The starting design is a nanobody that lies across a mostly helical patch of its target, small ribosomal subunit protein uS4B from Clostridium perfringens. Everything said here about structures and binding comes from computational prediction rather than measurement. Residues are numbered sequentially along each chain, not by an antibody scheme.

Target: MAKMMGPRFKMCRRLGLNVVGHPKAMKRADRGTSRADKKLSDYGIQLLEKQRLRAYYGVMERQFTRYVDQAFNSKEQPGEALLMILESRLDNMVYRMGFASSIRQARQMVNHGHFLVNGKKVNIPSFRLNIGDEVVLREKSRKTEMFVNNFKDSIGSEVPYVSKEEDNFKGIFTRKPKREEIPITIQEQLIVEFYSK

Starting design: QVQLQESGGGLVQAGGSLRLSCAASGSISSIYFMGWYRQAPGKEREFVAGILTDGFTGYADSVKGRFTISRDNDTVYLQMNSLKPEDTAVYYCAALGPRGSAGGRSLAYWGQGTQVTVSS

In silico complex, binder last:
Amino acid sequence: MAKMMGPRFKMCRRLGLNVVGHPKAMKRADRGTSRADKKLSDYGIQLLEKQRLRAYYGVMERQFTRYVDQAFNSKEQPGEALLMILESRLDNMVYRMGFASSIRQARQMVNHGHFLVNGKKVNIPSFRLNIGDEVVLREKSRKTEMFVNNFKDSIGSEVPYVSKEEDNFKGIFTRKPKREEIPITIQEQLIVEFYSK
Amino acid sequence: QVQLQESGGGLVQAGGSLRLSCAASGSISSIYFMGWYRQAPGKEREFVAGILTDGFTGYADSVKGRFTISRDNDTVYLQMNSLKPEDTAVYYCAALGPRGSAGGRSLAYWGQGTQVTVSS
Repeated sequence: MAKMMGPRFKMCRRLGLNVVGHPKAMKRADRGTSRADKKLSDYGIQLLEKQRLRAYYGVMERQFTRYVDQAFNSKEQPGEALLMILESRLDNMVYRMGFASSIRQARQMVNHGHFLVNGKKVNIPSFRLNIGDEVVLREKSRKTEMFVNNFKDSIGSEVPYVSKEEDNFKGIFTRKPKREEIPITIQEQLIVEFYSK
Repeated sequence: QVQLQESGGGLVQAGGSLRLSCAASGSISSIYFMGWYRQAPGKEREFVAGILTDGFTGYADSVKGRFTISRDNDTVYLQMNSLKPEDTAVYYCAALGPRGSAGGRSLAYWGQGTQVTVSS
């Protein structure tokens, strides 16, 4: 008699393995059961995938939610649209173009005003690049050996939607990325589902 | 097919610790997510903690800083420290695969549950 007060809600639903090895019990559990049980089982994986994508790009939840809203209003698949928005951030593109060894370093470099976008200084990490935009390391910043070495050492290893002019310290966002070209292992559909509630 | 077997539940005084284990067997290469959920008397089952195949972890706000999820091969652990009476529940292990190539939902597997009781 260890049970105290309160009913044993949903005990039947959680017993998807009511009888281990019994075919019907296993079959029912595998198919997800009721709609409420399905939403519960997916929440954890959806939450973790969303948090993992946020952590990768270093984006706070408030800004991330705004990107999700934009993605849902897009004509593209929402998950792909979300990734396109995130990839287009200046701090991320500084990283993709090889000016920095991490997105965190890229963000610091942007905050400190080391870059020009189409000839104008931009120090906002969340600045959204358009296709065709050019990112240039400022001449004054080329005195920093680490910045120069990062850029030169990355020549030839860039993603397909970036081109680089080594002598000009220039990266170009040349076209819209295809999902498979973006070098992240994320199941973006889980994130779409998390926000579709 | 994946089978999940929980262990480590029991009775503990407030402020105490327990370590739950969940051993997975069968088609474990198809698992992307393993996690812990709990259901207190009179309440809905809720997410507690999870771990992805790359080692990324996440926690419900109510357990952050007190609980730690970890994995060693095919076994997932939940170290529960600074336990409170509000942590009293049946704790369930769950495992989910990735989304299918056609965008179908992941198969979900559940353990039988293990009782955790925290006395005041």

The binder's CDR1 residues Y32 and F33 cover target I45, with Y32 also hydrogen-bonding to target E49 and R52. In CDR2, L52 rests on target L48, while D54 and F56 meet target R52. CDR3 sets L96 against target I45 and pairs R99 with target D42 and E193. Framework residues Y37, R45, F47 and W110 line the target from L40 to L47.

The first candidate, F33M/G97L/P98L/A108S, brings a predicted gain in affinity. M33 keeps the phenylalanine's contacts with target G44, I45 and L48. Where P98 only grazed target Q187, L98 packs against I45, Q187 and L190. L97 makes no lasting contact, and S108 just brushes target S41. As the pose shifts, binder S106 gains a hydrogen bond to target D42, and R99 lets go of target Q187, L190 and E193. Leucine covering a greasy patch is a plausible source of the gain, though the substitutions are not tested separately. This becomes the current lead.

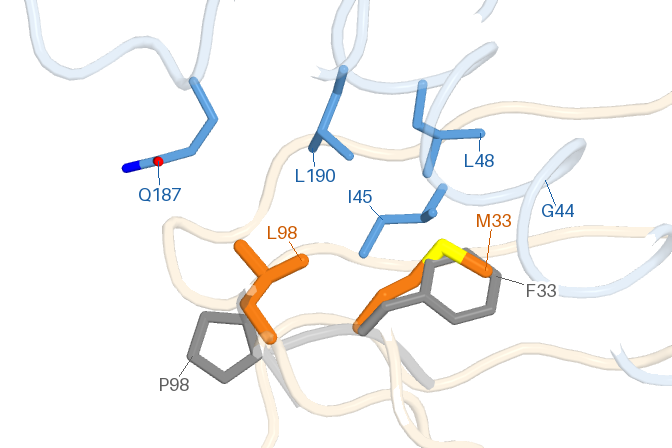
F33M and P98L near target I45, L48, Q187 and L190, with the old binder laid onto the new pose, old side chains gray, new ones orange and target residues blue. The close-ups each come from a single predicted structure, whose polar contacts are dashed; the text counts only contacts that most of the models share.

T53S/L96T is a predicted gain for binding. Position 53 has no stable contact either way. L96 touched target S41 and I45, whereas the smaller T96 touches only I45, and in the adjusted pose binder S108 hydrogen-bonds to S41. That bond may contribute to the gain. Both substitutions join the current lead.

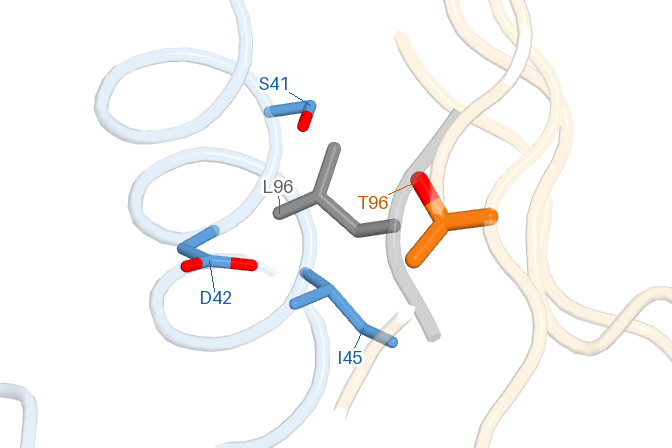
L96T beside target S41, D42 and I45.

For G50I/S106F, the computed call is far worse, and no reliable pose emerges. In the lead, G50 sits at the edge of target L48, and S106 hydrogen-bonds to target K38 and D42. Phenylalanine has no hydroxyl to offer those charged residues, and isoleucine may crowd a spot where glycine fits.

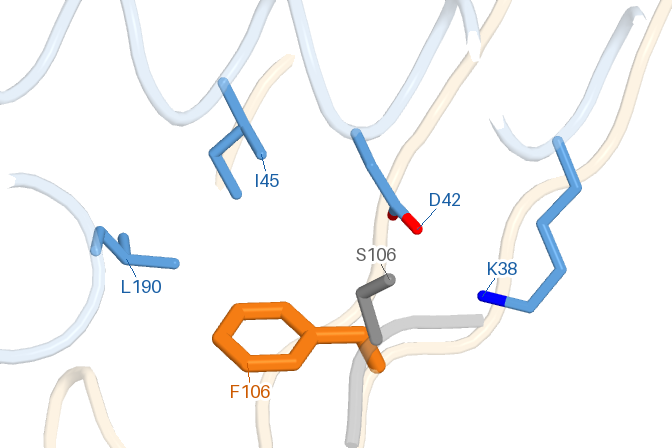
S106F laid onto the lead's pose, near target K38 and D42.

Under Y32I/F56S/G58I/T96V, predicted affinity drops sharply. The model cannot place this binder with confidence, so only the old contacts offer clues. Y32I removes the hydroxyl that bonds to target E49 and R52, and F56S removes the ring lying on target Q51, R52 and A55. G58I adds bulk near target L48, while T96V changes a contact with I45. Any of these could contribute.

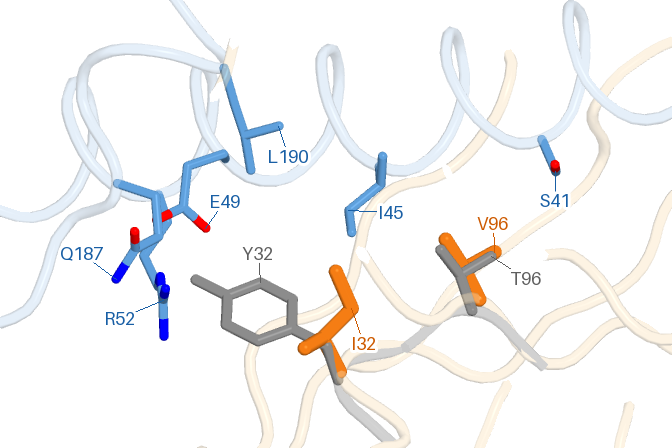
Y32I and T96V laid onto the lead's pose, near target S41, I45, E49 and R52.

S53D/T96I/G100R/L107T shows essentially no change in predicted affinity. Three previously idle positions reach the target: D53 forms salt bridges with R8 and R52, T107 packs on R31, and R100 grazes Q187. I96 adds target S41 to its I45 contact. But the pose shifts, separating binder R45 from target D37 and binder L98 from target L190. Gains and losses may cancel, and the lead stands.

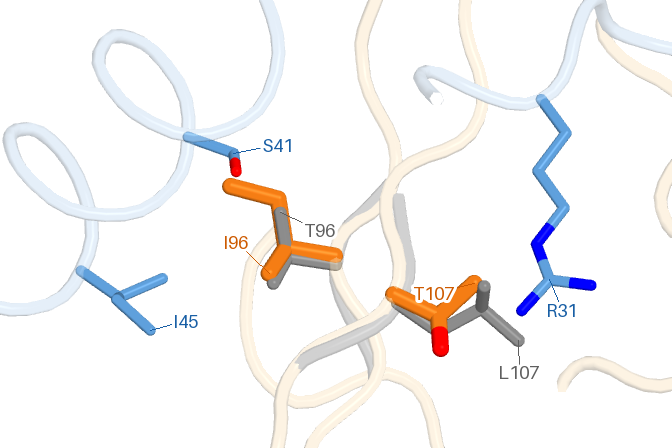
T96I and L107T with target R31, S41 and I45, the old binder laid onto the new pose.

Y32R/L52D is a large predicted loss for binding. R32 keeps the contact with target I45 and forms a salt bridge with E49, but sits near the like charge of target R52. D52 still touches target L48 but gives up the leucine's packing on R52. A carboxylate is probably a poor partner for the nonpolar L48, which binder F47 also stops touching.

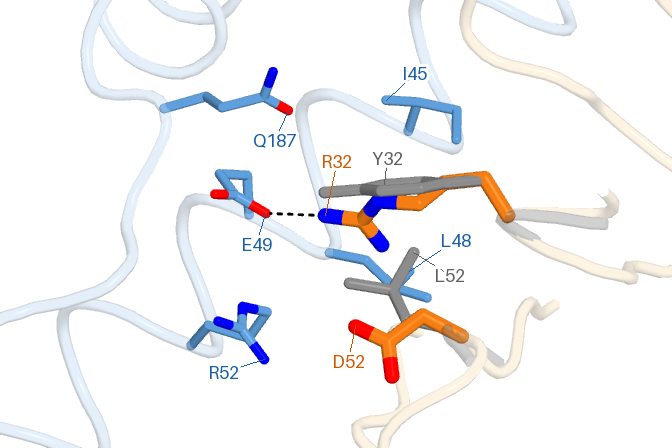
Y32R and L52D with target I45, L48, E49 and R52, the old binder laid onto the new pose.

The prediction for Y32Q/S108E is much worse. The binder adopts a different pose in which neither new residue holds on to the target. Gone are the tyrosine's packing and hydrogen bonds around target I45, E49 and R52, and the serine's bond to target S41.

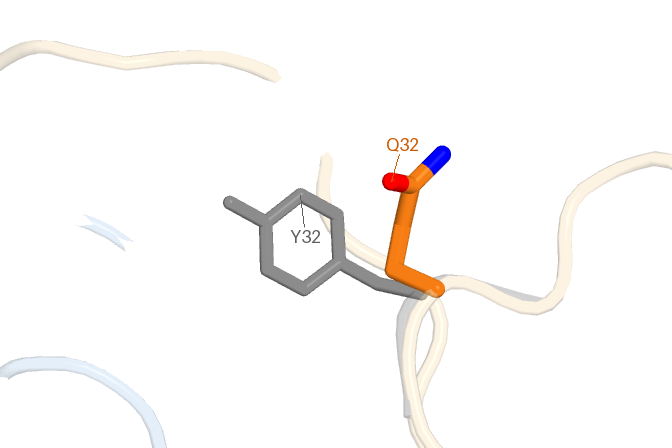
Y32Q with the old binder laid onto the new pose, where no target residue is close enough to draw.

With Y32W/T96A, modelled affinity falls steeply, and the binder settles into a different pose. A96 still packs on target I45, but W32 only skims I45 and Q187 and makes neither of the tyrosine's hydrogen bonds. An aromatic ring alone may not be enough here.

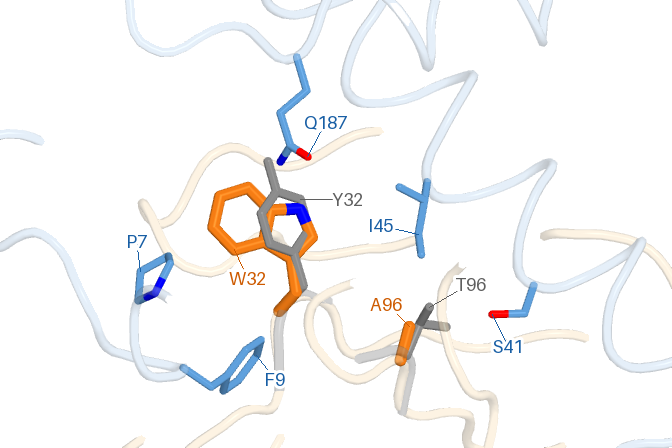
Y32W and T96A near target S41, I45 and Q187, the old binder laid onto the new pose.

L52A/F56Y gives a large loss in predicted affinity, with no dependable pose. Alanine shortens the side chain that covered target L48 and R52, while tyrosine adds a hydroxyl to the ring on target Q51, R52 and A55. Either could unsettle CDR2.

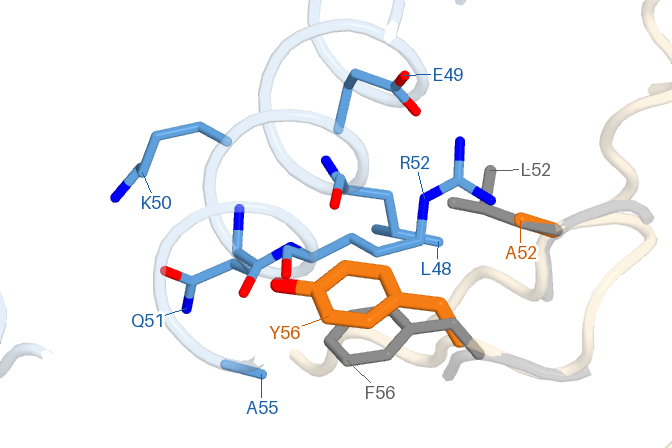
L52A and F56Y laid onto the lead's pose, near target L48, Q51, R52 and A55.

I51M/T96S/S108G/Y109E is a predicted loss for binding. M51 grazes target L48 just as isoleucine did, and E109 gains only a glancing contact with target T33. G108 cannot make the serine's hydrogen bond to target S41, although S96 supplies one while staying on I45. In the shifted pose, binder S106 loses its bonds to target K38, which may help explain the decline.

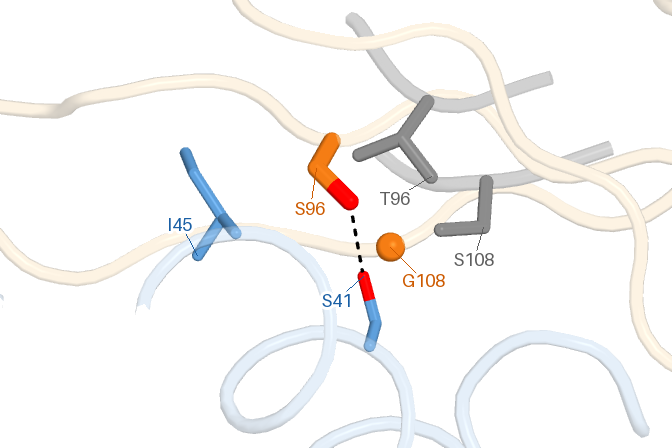
T96S and S108G beside target S41 and I45.

M33P/G50A/D54N/S106R comes out far worse in the prediction, and its placement is uncertain. Proline replaces the methionine on target G44, I45 and L48, and alanine adds a methyl near L48. Asparagine cannot keep the salt bridge to target R52, and arginine puts a positive charge where serine bonded to target K38. The blame cannot be pinned on any one.

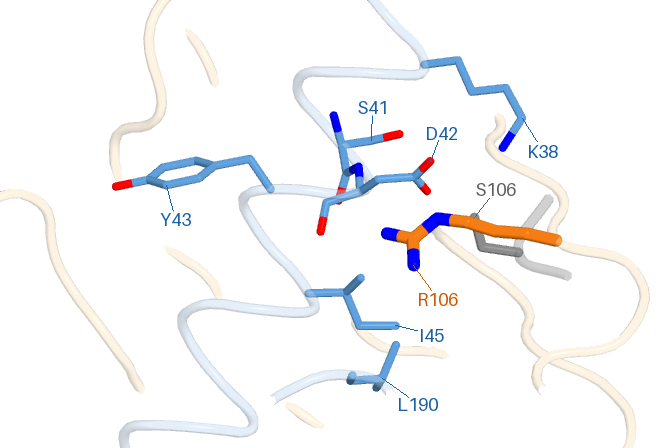
S106R laid onto the lead's pose, near target K38 and D42.

Under L52Y/D54W/S106E/S108V, expected affinity moves far downward, with no trustworthy pose. Two large rings replace the leucine and aspartate that met target R52. Both serine hydroxyls also go, removing partners for target K38, D42 and S41, and E106 might repel D42.

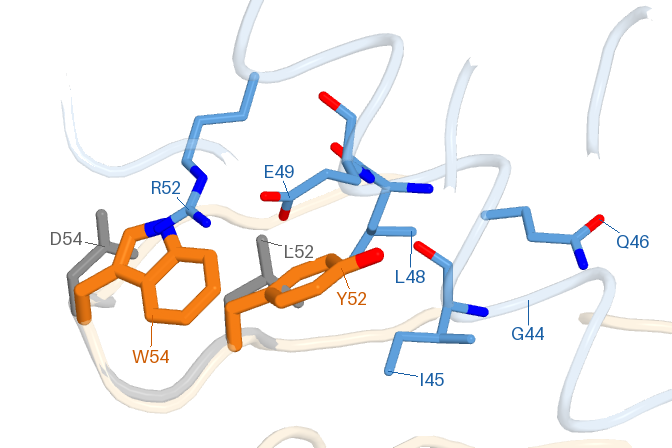
L52Y and D54W laid onto the lead's pose, near target L48, E49 and R52.

Y32G/G50S produces a steep predicted loss in affinity and cannot be positioned reliably. Glycine strips away the side chain spanning target I45, E49, R52 and Q187, while serine adds a polar group near target L48. Every candidate that enlarges G50 has fared badly, though always alongside other substitutions.

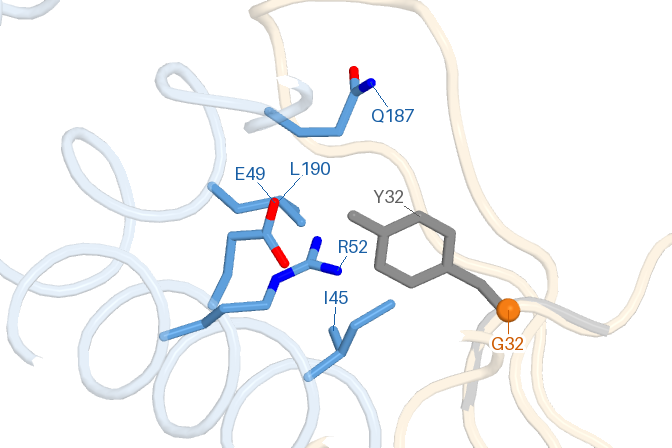
Y32G laid onto the lead's pose, near target I45, E49, R52 and Q187.

M33P/R99P is computed to be a major loss for binding, and it yields no convincing pose. R99 has no persistent contact in the lead, which casts suspicion on losing the methionine over target G44, I45 and L48. Proline also restricts the backbone, however, so either substitution could distort its loop.

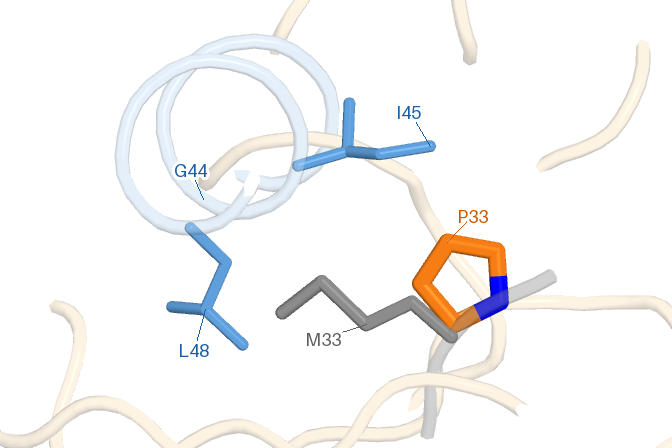
M33P laid onto the lead's pose, beside target G44, I45 and L48.

For F56Y/S108L, the predicted call is far worse. Y56 stays on target Q51 and R52 and hydrogen-bonds to the Q51 backbone, but leaves A55. L108 trades the hydrogen bond to target S41 for packing on D37 and S41 and a backbone bond to target G32. The accompanying shift breaks binder R45 from target D37, L98 from target L190, and the S106 backbone from target K38. The new contacts apparently do not repay those losses.

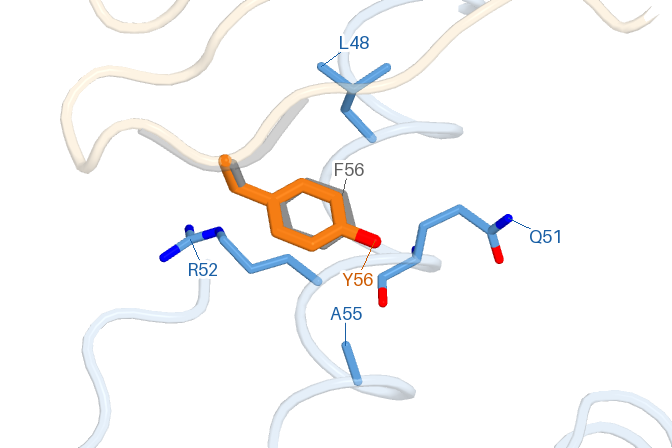
F56Y with target Q51, R52 and A55, the old binder laid onto the new pose.

Under Y32R/Y109S, predicted affinity hardly moves. R32 again replaces the tyrosine's hydrogen bonds with a salt bridge to target E49, staying on I45 and close to the positive R52. Position 109 remains off the interface. Binder T96 gains a hydrogen bond to target S41, while L52 and D54 lose their packing on target R52. Arginine can therefore be tolerated at 32, which points to L52D as the likelier cause of the Y32R/L52D loss. The current lead is unchanged.

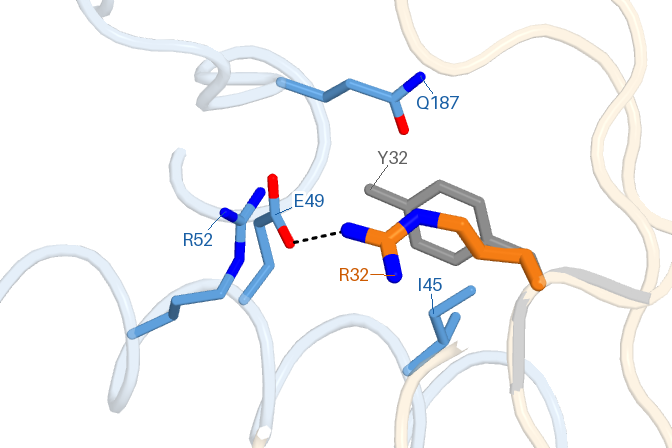
Y32R with target I45, E49 and R52, the old binder laid onto the new pose.

F56E/G58V shows a large loss in computed affinity, without a credible pose. Glutamate might seem a natural partner for target R52, but it removes the flat surface that covered Q51, R52 and A55. Valine at 58 may also crowd target L48.

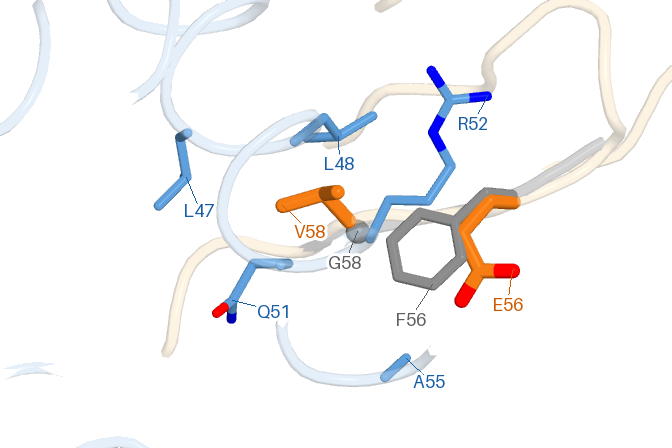
F56E and G58V laid onto the lead's pose, near target L48, Q51, R52 and A55.

G103K/S106T is a predicted gain for binding. T106 preserves the serine's hydrogen bonds to target K38 and D42. K103 lightly touches target Q189 and E193, where glycine made no regular contact. The lysine may benefit from the nearby negative charge, and threonine may steady the loop, but the contacts do not clearly explain the gain. Both substitutions are carried forward.

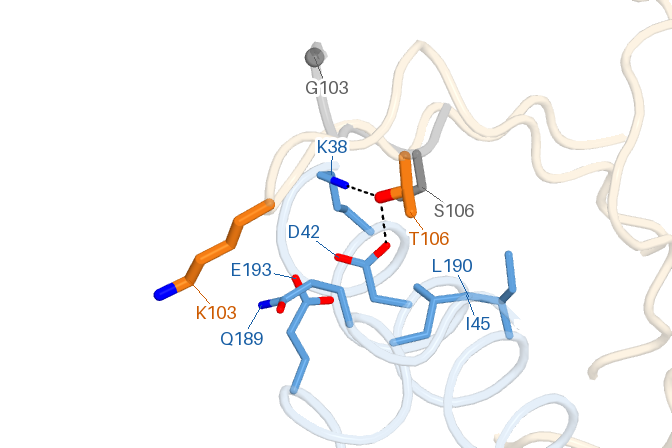
G103K and S106T near target K38, D42, Q189 and E193.

That candidate is the best overall. It carries F33M/T53S/L96T/G97L/P98L/G103K/S106T/A108S, has a confidently modelled interface, and is predicted to bind far better than the starting design.

Final design: QVQLQESGGGLVQAGGSLRLSCAASGSISSIYMMGWYRQAPGKEREFVAGILSDGFTGYADSVKGRFTISRDNDTVYLQMNSLKPEDTAVYYCAATLLRGSAKGRTLSYWGQGTQVTVSS

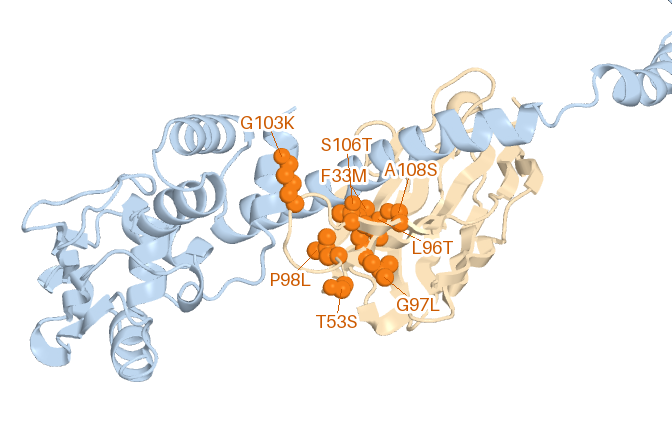
The whole final complex, with the target pale blue, the binder pale orange and the side chains that differ from the start as orange spheres.

The predictions favor a binder that covers the target's nonpolar I45, L48 and L190, using methionine at 33 and leucines at 52 and 98. Threonine at 96 completes that cover in the best design. Around target E49 and R52, they favor tyrosine at 32, with arginine a possible alternative, along with aspartate at 54 and phenylalanine at 56. Target K38, D42 and S41 are best served by small hydroxyl side chains at 106 and 108, and lysine at 103 fits near target E193. Framework Y37, R45, F47 and W110 support the interface throughout the target's D37 to L48 stretch.

The predictions disfavor enlarging the binder's glycines at 50 and 58, putting proline at 33, replacing L52 or F56, and placing bulky or charged residues at 106 or 108. Because these substitutions were all tested in combinations, each warning is an inference.